The target is a biotin/lipoyl-containing protein from 16SrIV.

Target sequence: MKKIEELRFTEEEGTIINCNFKVGDKVQEGEIIFVVETDKINAEITSPKTGVIKELFFKEQDIVKNSDLLALIE

Starting antibody Fv, numbered sequentially along each chain: VH: EVKLEESGGGLVQPGGSMKLSCVASGIHFEFYQMSWVRQSPEKGLEWVAEIQDKAGNYATHYAASVKGRFTISRDDSKSSVYLQMNNLRPEDTGIYYCTTGGGGPYMFDYWGQGTSLTVSS VL: DIVLTQSPASLAVSLGQRATISCRASESLLSGSQNYLNWFQQRPGQPPKLLIYAASKLESGVPARFSGSGSGTDFSLNIHPMEEDDTAMYFCQQYYSNTRTFGGGTKLEIK

Co-folded model of the target and the binder:
Amino acid sequence: MKKIEELRFTEEEGTIINCNFKVGDKVQEGEIIFVVETDKINAEITSPKTGVIKELFFKEQDIVKNSDLLALIE
Amino acid sequence: EVKLEESGGGLVQPGGSMKLSCVASGIHFEFYQMSWVRQSPEKGLEWVAEIQDKAGNYATHYAASVKGRFTISRDDSKSSVYLQMNNLRPEDTGIYYCTTGGGGPYMFDYWGQGTSLTVSS
Amino acid sequence: DIVLTQSPASLAVSLGQRATISCRASESLLSGSQNYLNWFQQRPGQPPKLLIYAASKLESGVPARFSGSGSGTDFSLNIHPMEEDDTAMYFCQQYYSNTRTFGGGTKLEIK
């Protein structure tokens, strides 16, 4: 059985400007799931493993903060 | 299909105790914050308590009207959340809903169908 | 606890017209650039359903005729055009503090 992996935001704060995936999509380890605009750079949030996106908790234009749970990947 | 099922409601006398249960299916329960919300004709919707997930260190918070009398708890291995209610009063009468999240945009918003509690002599 | 005051308590709106429901908070719900306010719809015999989060953001699957606006202490829910299925109770809820609270509700019906 595959274990659910958490994808969390690790910067202080930002706005999601891109997400091209939906629940049920397959994703490869290292693939960019979210692009988040911060005060300094656009942060690219990559998948921690190859798997299937089970949950997406945020969408484009949402504000995210440190430790927010962005997705679950199985 | 996501399903939240409450149980344990009923008729109880003032000063009595009751424990509500809610079992979740169709979600990865351990990643959700859970809440109890009650509803009565007189007060409408009233948030009662929340319990955070592991990332939130299982922190609990209570409405002022129930603090000291009610205790929320969870068992992630059973995908369940509980509400222990002590020293019950007539104003605690209502329908009690189990719901996901603390009311934020970062969690799915799922609600059970509710379980009825009546506190009356 | 943060008090939310909804107005009006009851509203009747003709089919196809605009319904506007107000929610005023006793404290600001703004932190950074985000307002921590939800809007819920409750049809008779059903649990509440989330419509709007962060004051103005539409929950997935909710029709575009619903919209939210406002910031700080003053918020509005708009429904345009009004449809028969929109007859329900509507509640605002704050999640700014750990002790969430709901507004008193607004009954919306077809005139």

All structures and effects here are computed by modelling the interface, and none is measured.

## Variant 1

VH Tyr32Lys with VH Phe108Arg is predicted to be damaging. In the template, the best design so far, VH Tyr32 hydrogen-bonds to target Glu55, while VH Phe108 has no stable contact. Lysine could in principle pair with the glutamate, but the complex cannot be modelled reliably, and either mutation may be responsible.

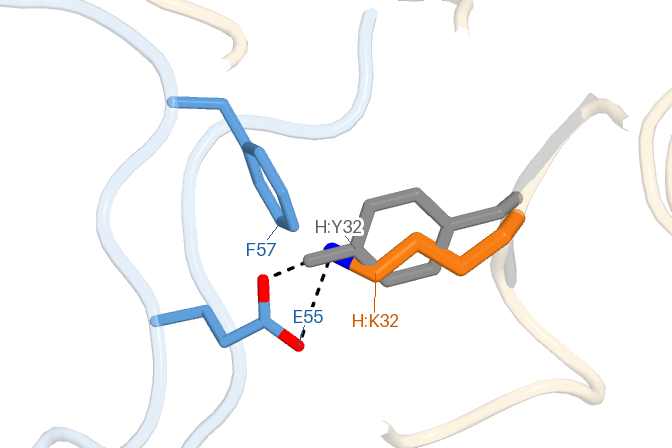
VH Tyr32Lys near target Glu55 and Phe57, with the old side chain gray, the new one orange and target residues blue. Dashes in these pictures mark polar contacts in a single prediction; the text follows the consensus of the predictions, so the two can differ.

## Variant 2

VL Ser31Asn is predicted to be damaging. The serine only grazes target Lys65, yet with asparagine the binder's placement becomes uncertain. So light a contact does not explain the loss.

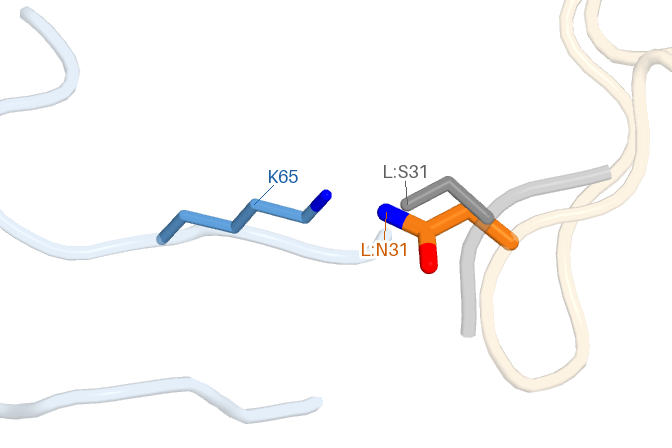
VL Ser31Asn near target Lys65, overlaid on the template's pose.

## Variant 3

Combining VH Phe31Trp and VH Phe108Asn is predicted to be damaging. VH Phe31 rests against target Ile4, Glu6, Leu69 and Leu72, a mostly hydrophobic patch. No dependable pose emerges. Tryptophan may be too bulky here, or losing VH Phe108 may disturb CDR-H3.

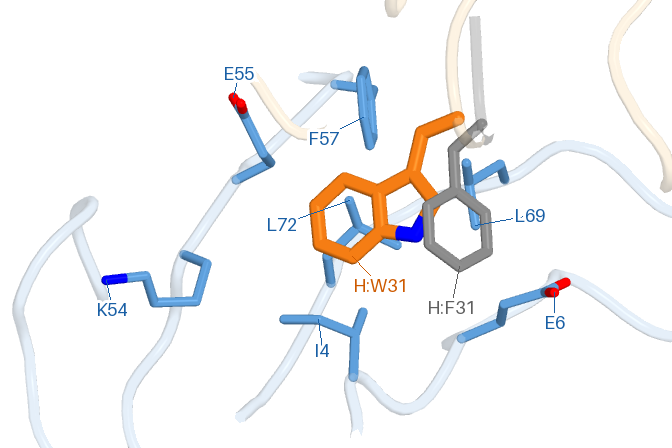
VH Phe31Trp near target Ile4, Glu6, Leu69 and Leu72, overlaid on the template's pose.

## Variant 4

The prediction for VL Ser31Gly is damaging. The serine beside target Lys65 is removed, and the docking is unresolved. Since both a larger and a smaller residue fare worse, serine may help shape CDR-L1.

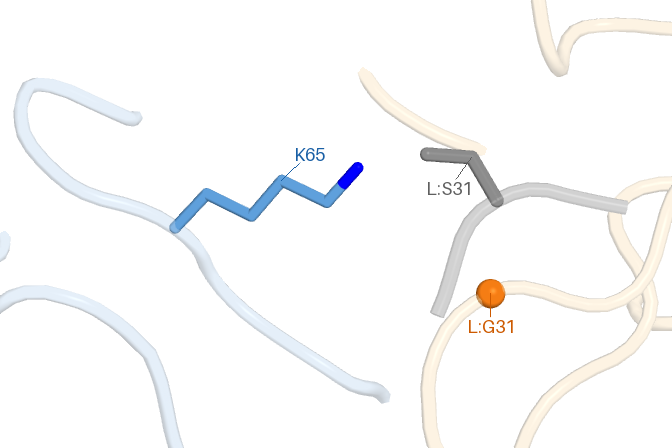
VL Ser31Gly beside target Lys65.

## Variant 5

Together, VH Phe31Trp, Tyr32Met and Phe108Lys are predicted to be damaging. The ring on the target's hydrophobic patch grows, and the hydroxyl that bonds to target Glu55 disappears. Without a trustworthy pose, the three effects cannot be separated.

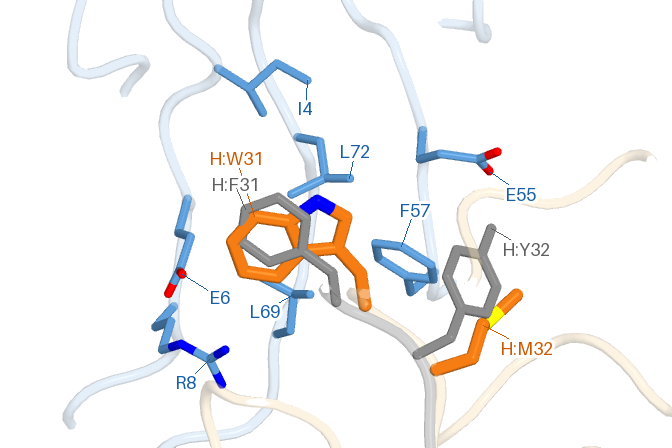
VH Phe31Trp and Tyr32Met near target Ile4, Glu55, Leu69 and Leu72.

## Variant 6

VH Asp53Gly with VL Tyr36Phe is predicted to be damaging. VH Asp53 only brushes target Arg8, whereas VL Tyr36 hydrogen-bonds to target Lys65, which a phenylalanine side chain cannot do. Either loss, or added flexibility from glycine, could underlie the uncertain pose.

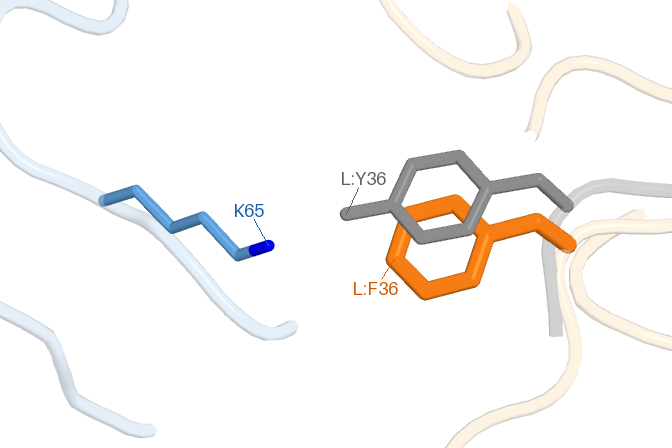
VL Tyr36Phe near target Lys65, overlaid on the template's pose.

## Variant 7

For VH Tyr32Asn, VH Tyr106Phe and VL Ser31Lys, the predicted effect is damaging. Phenylalanine retains the ring that lies against target Phe58, but asparagine may fall short of target Glu55, and lysine adds positive charge near target Lys65. These remain guesses, as the binder is not placed reliably.

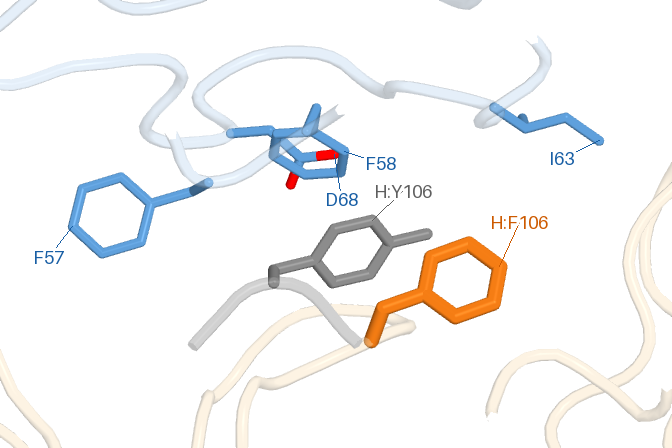
VH Tyr106Phe near target Phe57 and Phe58, overlaid on the template's pose.

## Variant 8

VH His28Thr with VL Ser33Lys is predicted to be advantageous. The histidine lay against target Ile4 and Leu72. Threonine keeps Leu72, trades Ile4 for Lys54 and Glu55, and hydrogen-bonds to Glu55 through both backbone and side chain. Its small size and hydroxyl probably suit this strand.

VL Ser33 only skimmed target Glu13 and Ile63, whereas the lysine's backbone hydrogen-bonds to Glu13. VH Tyr32 also gains packing against target Glu55. Neither mutation can be credited alone, and both enter the template.

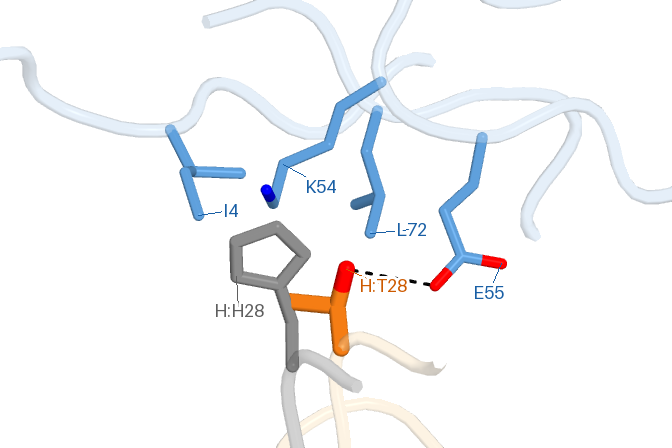
VH His28Thr among target Ile4, Lys54, Glu55 and Leu72.

## Variant 9

VH Phe31Lys, VH Pro105Ala and VL Lys57Tyr are predicted to be strongly damaging as a set. In the template, VH Phe31 covers the hydrophobic patch, VH Pro105 lies against target Phe58 and Asp68, and VL Lys57 hydrogen-bonds to the backbone of target Gln61. Charge on a greasy surface is a plausible cost, but no clear pose survives to distinguish the causes.

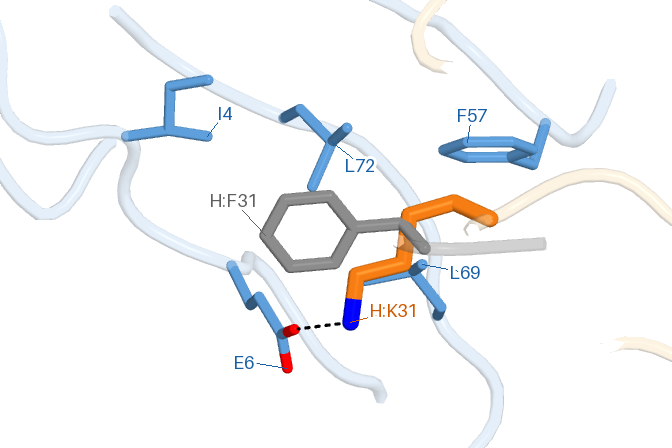
VH Phe31Lys near target Ile4, Glu6, Leu69 and Leu72.

## Variant 10

On its own, VL Tyr53Trp is predicted to be strongly damaging. This framework tyrosine sits against target Lys59 and Asp62 and hydrogen-bonds to Asp62. With tryptophan the docking becomes unreliable, suggesting that the site needs the hydroxyl, the smaller ring or both.

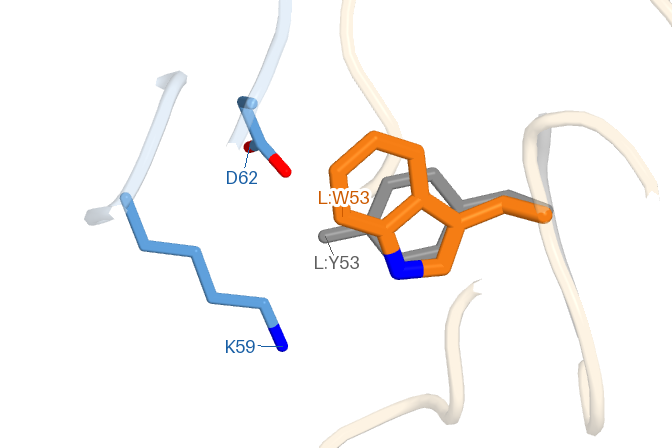
VL Tyr53Trp near target Lys59 and Asp62, overlaid on the template's pose.

## Variant 11

The single mutation VH Tyr106Arg is predicted to be advantageous. The tyrosine contacted target Phe58 and Leu69 and hydrogen-bonded to the Leu69 backbone. Arginine instead hydrogen-bonds to the backbone of target Phe57 and forms a salt bridge with target Asp62. A long cationic side chain seems to suit this pairing of backbone oxygen and acid, and it is carried forward.

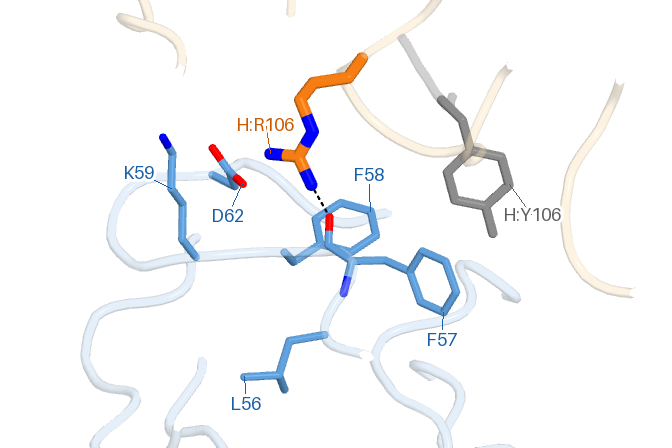
VH Tyr106Arg near target Phe57, Phe58 and Asp62, with the old binder overlaid on the new pose.

## Variant 12

Pairing VH Gly102Val with VL Gly32Ala is predicted to be strongly damaging. VH Gly102 has no lasting contact, and VL Gly32 only grazes target Glu13 and Lys65. Lost contacts hardly explain the unresolved pose, so one or both loops may need glycine's compactness or backbone freedom.

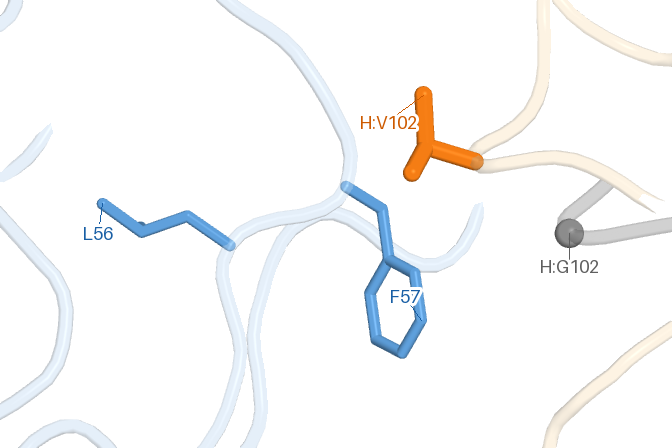
VH Gly102Val near target Leu56 and Phe57.

## Variant 13

VH Gln33Asp, Met107Pro and Asp109Val together are predicted to be strongly advantageous. None of these positions holds a stable target contact before or after. Elsewhere, VH Arg106 gains packing against target Phe58, and VL Lys33 against target Glu13. VH Thr28 loses its packing against target Glu55, VH Pro105 its packing against target Phe58, and VL Tyr36 its hydrogen bond to target Lys65.

This exchange does not account for so large a gain. An indirect effect, such as a better-organized CDR-H3, is possible. All three mutations join the template.

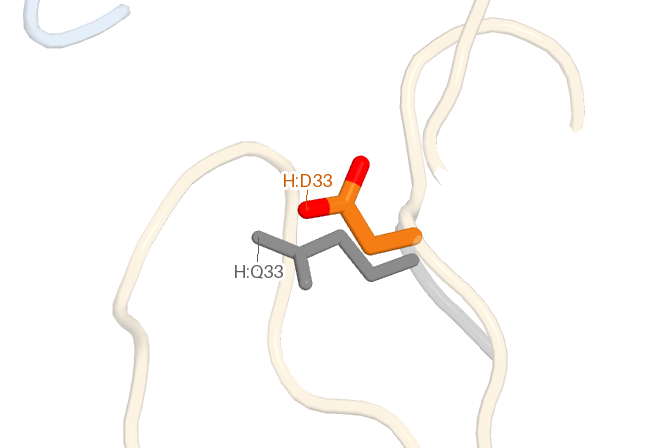
VH Gln33Asp, with no target residue close enough to be drawn.

## Variant 14

With VH Phe31Met and VL Tyr53Trp, the prediction is strongly damaging. Methionine replaces the ring on the hydrophobic patch, tryptophan removes the hydroxyl bonded to target Asp62, and the pose is uncertain. VL Tyr53Trp was already costly alone, so little can be concluded about methionine.

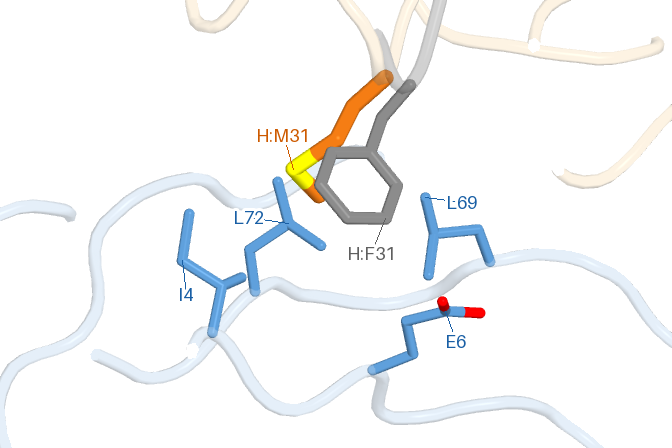
VH Phe31Met near target Ile4, Glu6, Leu69 and Leu72, overlaid on the template's pose.

## Variant 15

The combination of VH Gly102Asp, VL Tyr36Lys and VL Leu58Ser is predicted to be strongly damaging. VH Gly102 skims target Phe57, VL Tyr36 leans on target Lys65, and the VL Leu58 backbone hydrogen-bonds to target Lys59. Serine could keep that bond, so crowding by aspartate or repulsion between lysines seems likelier, though no credible pose confirms either.

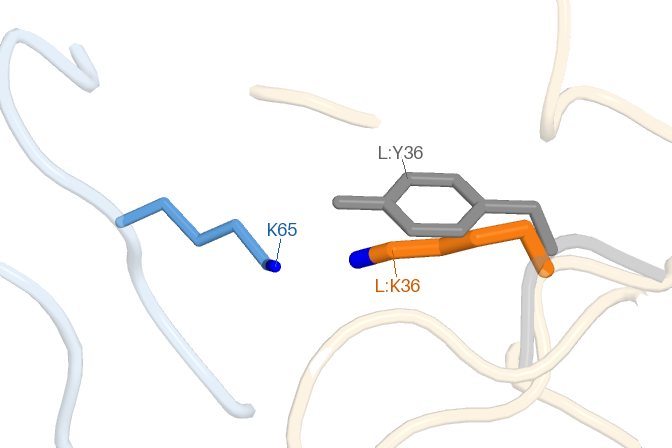
VL Tyr36Lys near target Lys65, overlaid on the template's pose.

## Variant 16

VH Ile27Arg, VH Gly101Met and VL Tyr36Ile are predicted to be strongly damaging. VH Ile27 only brushed target Glu55, whereas arginine contacts target Met1 and forms a salt bridge with target Glu74. VH position 101 has no stable contact either way, and VL Ile36 loses the packing against target Lys65.

The binder shifts, adding a hydrogen bond from VH Tyr110 to target Glu55 and a salt bridge from VL Lys57 to target Asp62. However, VH Thr28 loses target Lys54 and both hydrogen bonds to Glu55. The new contacts apparently do not repay these losses.

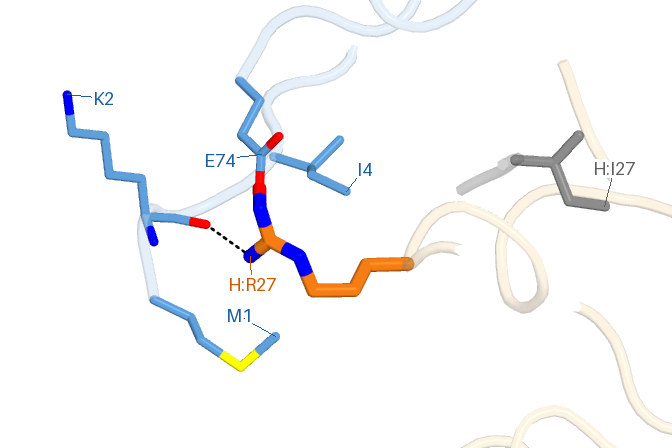
VH Ile27Arg near target Met1 and Glu74, with the old binder overlaid on the new pose.

## Final design

Variant 13 is the best overall, with a confidently modelled interface predicted to be far better than the starting one. It carries VH His28Thr, Gln33Asp, Tyr106Arg, Met107Pro and Asp109Val, plus VL Ser33Lys.

Final sequence: VH: EVKLEESGGGLVQPGGSMKLSCVASGITFEFYDMSWVRQSPEKGLEWVAEIQDKAGNYATHYAASVKGRFTISRDDSKSSVYLQMNNLRPEDTGIYYCTTGGGGPRPFVYWGQGTSLTVSS VL: DIVLTQSPASLAVSLGQRATISCRASESLLSGKQNYLNWFQQRPGQPPKLLIYAASKLESGVPARFSGSGSGTDFSLNIHPMEEDDTAMYFCQQYYSNTRTFGGGTKLEIK

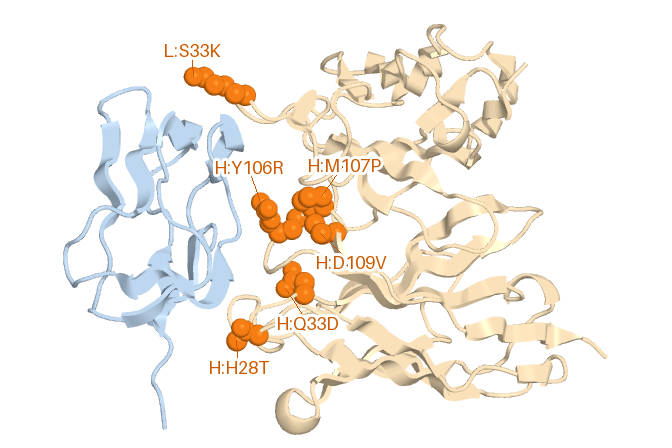
The final complex, with the target pale blue, the binder pale orange and side chains that differ from the start as orange spheres.

## What the predictions favor

On VH, the predictions favor a small hydroxyl-bearing residue at 28 and tyrosine at 32, both hydrogen-bonding to target Glu55. Phenylalanine at 31 covers target Ile4, Glu6, Leu69 and Leu72, although its replacements were never tested alone. Arginine at 106, the only gain isolated to one mutation, engages the target's Phe57 backbone and Phe58. Asp33, Pro107 and Val109 are favored as a group, apparently indirectly.

On VL, the predictions favor tyrosine at 53 against target Lys59 and Asp62, and serine at 31, which hydrogen-bonds to target Lys65 in the final model. Tyr36 also rests on that lysine, and Gln34 on target Ile63. The backbones of VL Lys33 and Leu58 bond to target Glu13 and Lys59, respectively.

The clearest changes to avoid are tryptophan at VL 53 and asparagine or glycine at VL 31. On evidence from combined mutations only, the predictions also disfavor filling the CDR-H3 glycines at 101 and 102, placing lysine next to target Lys65, and gaining salt bridges at the expense of the hydrogen bonds between VH Thr28 and target Glu55.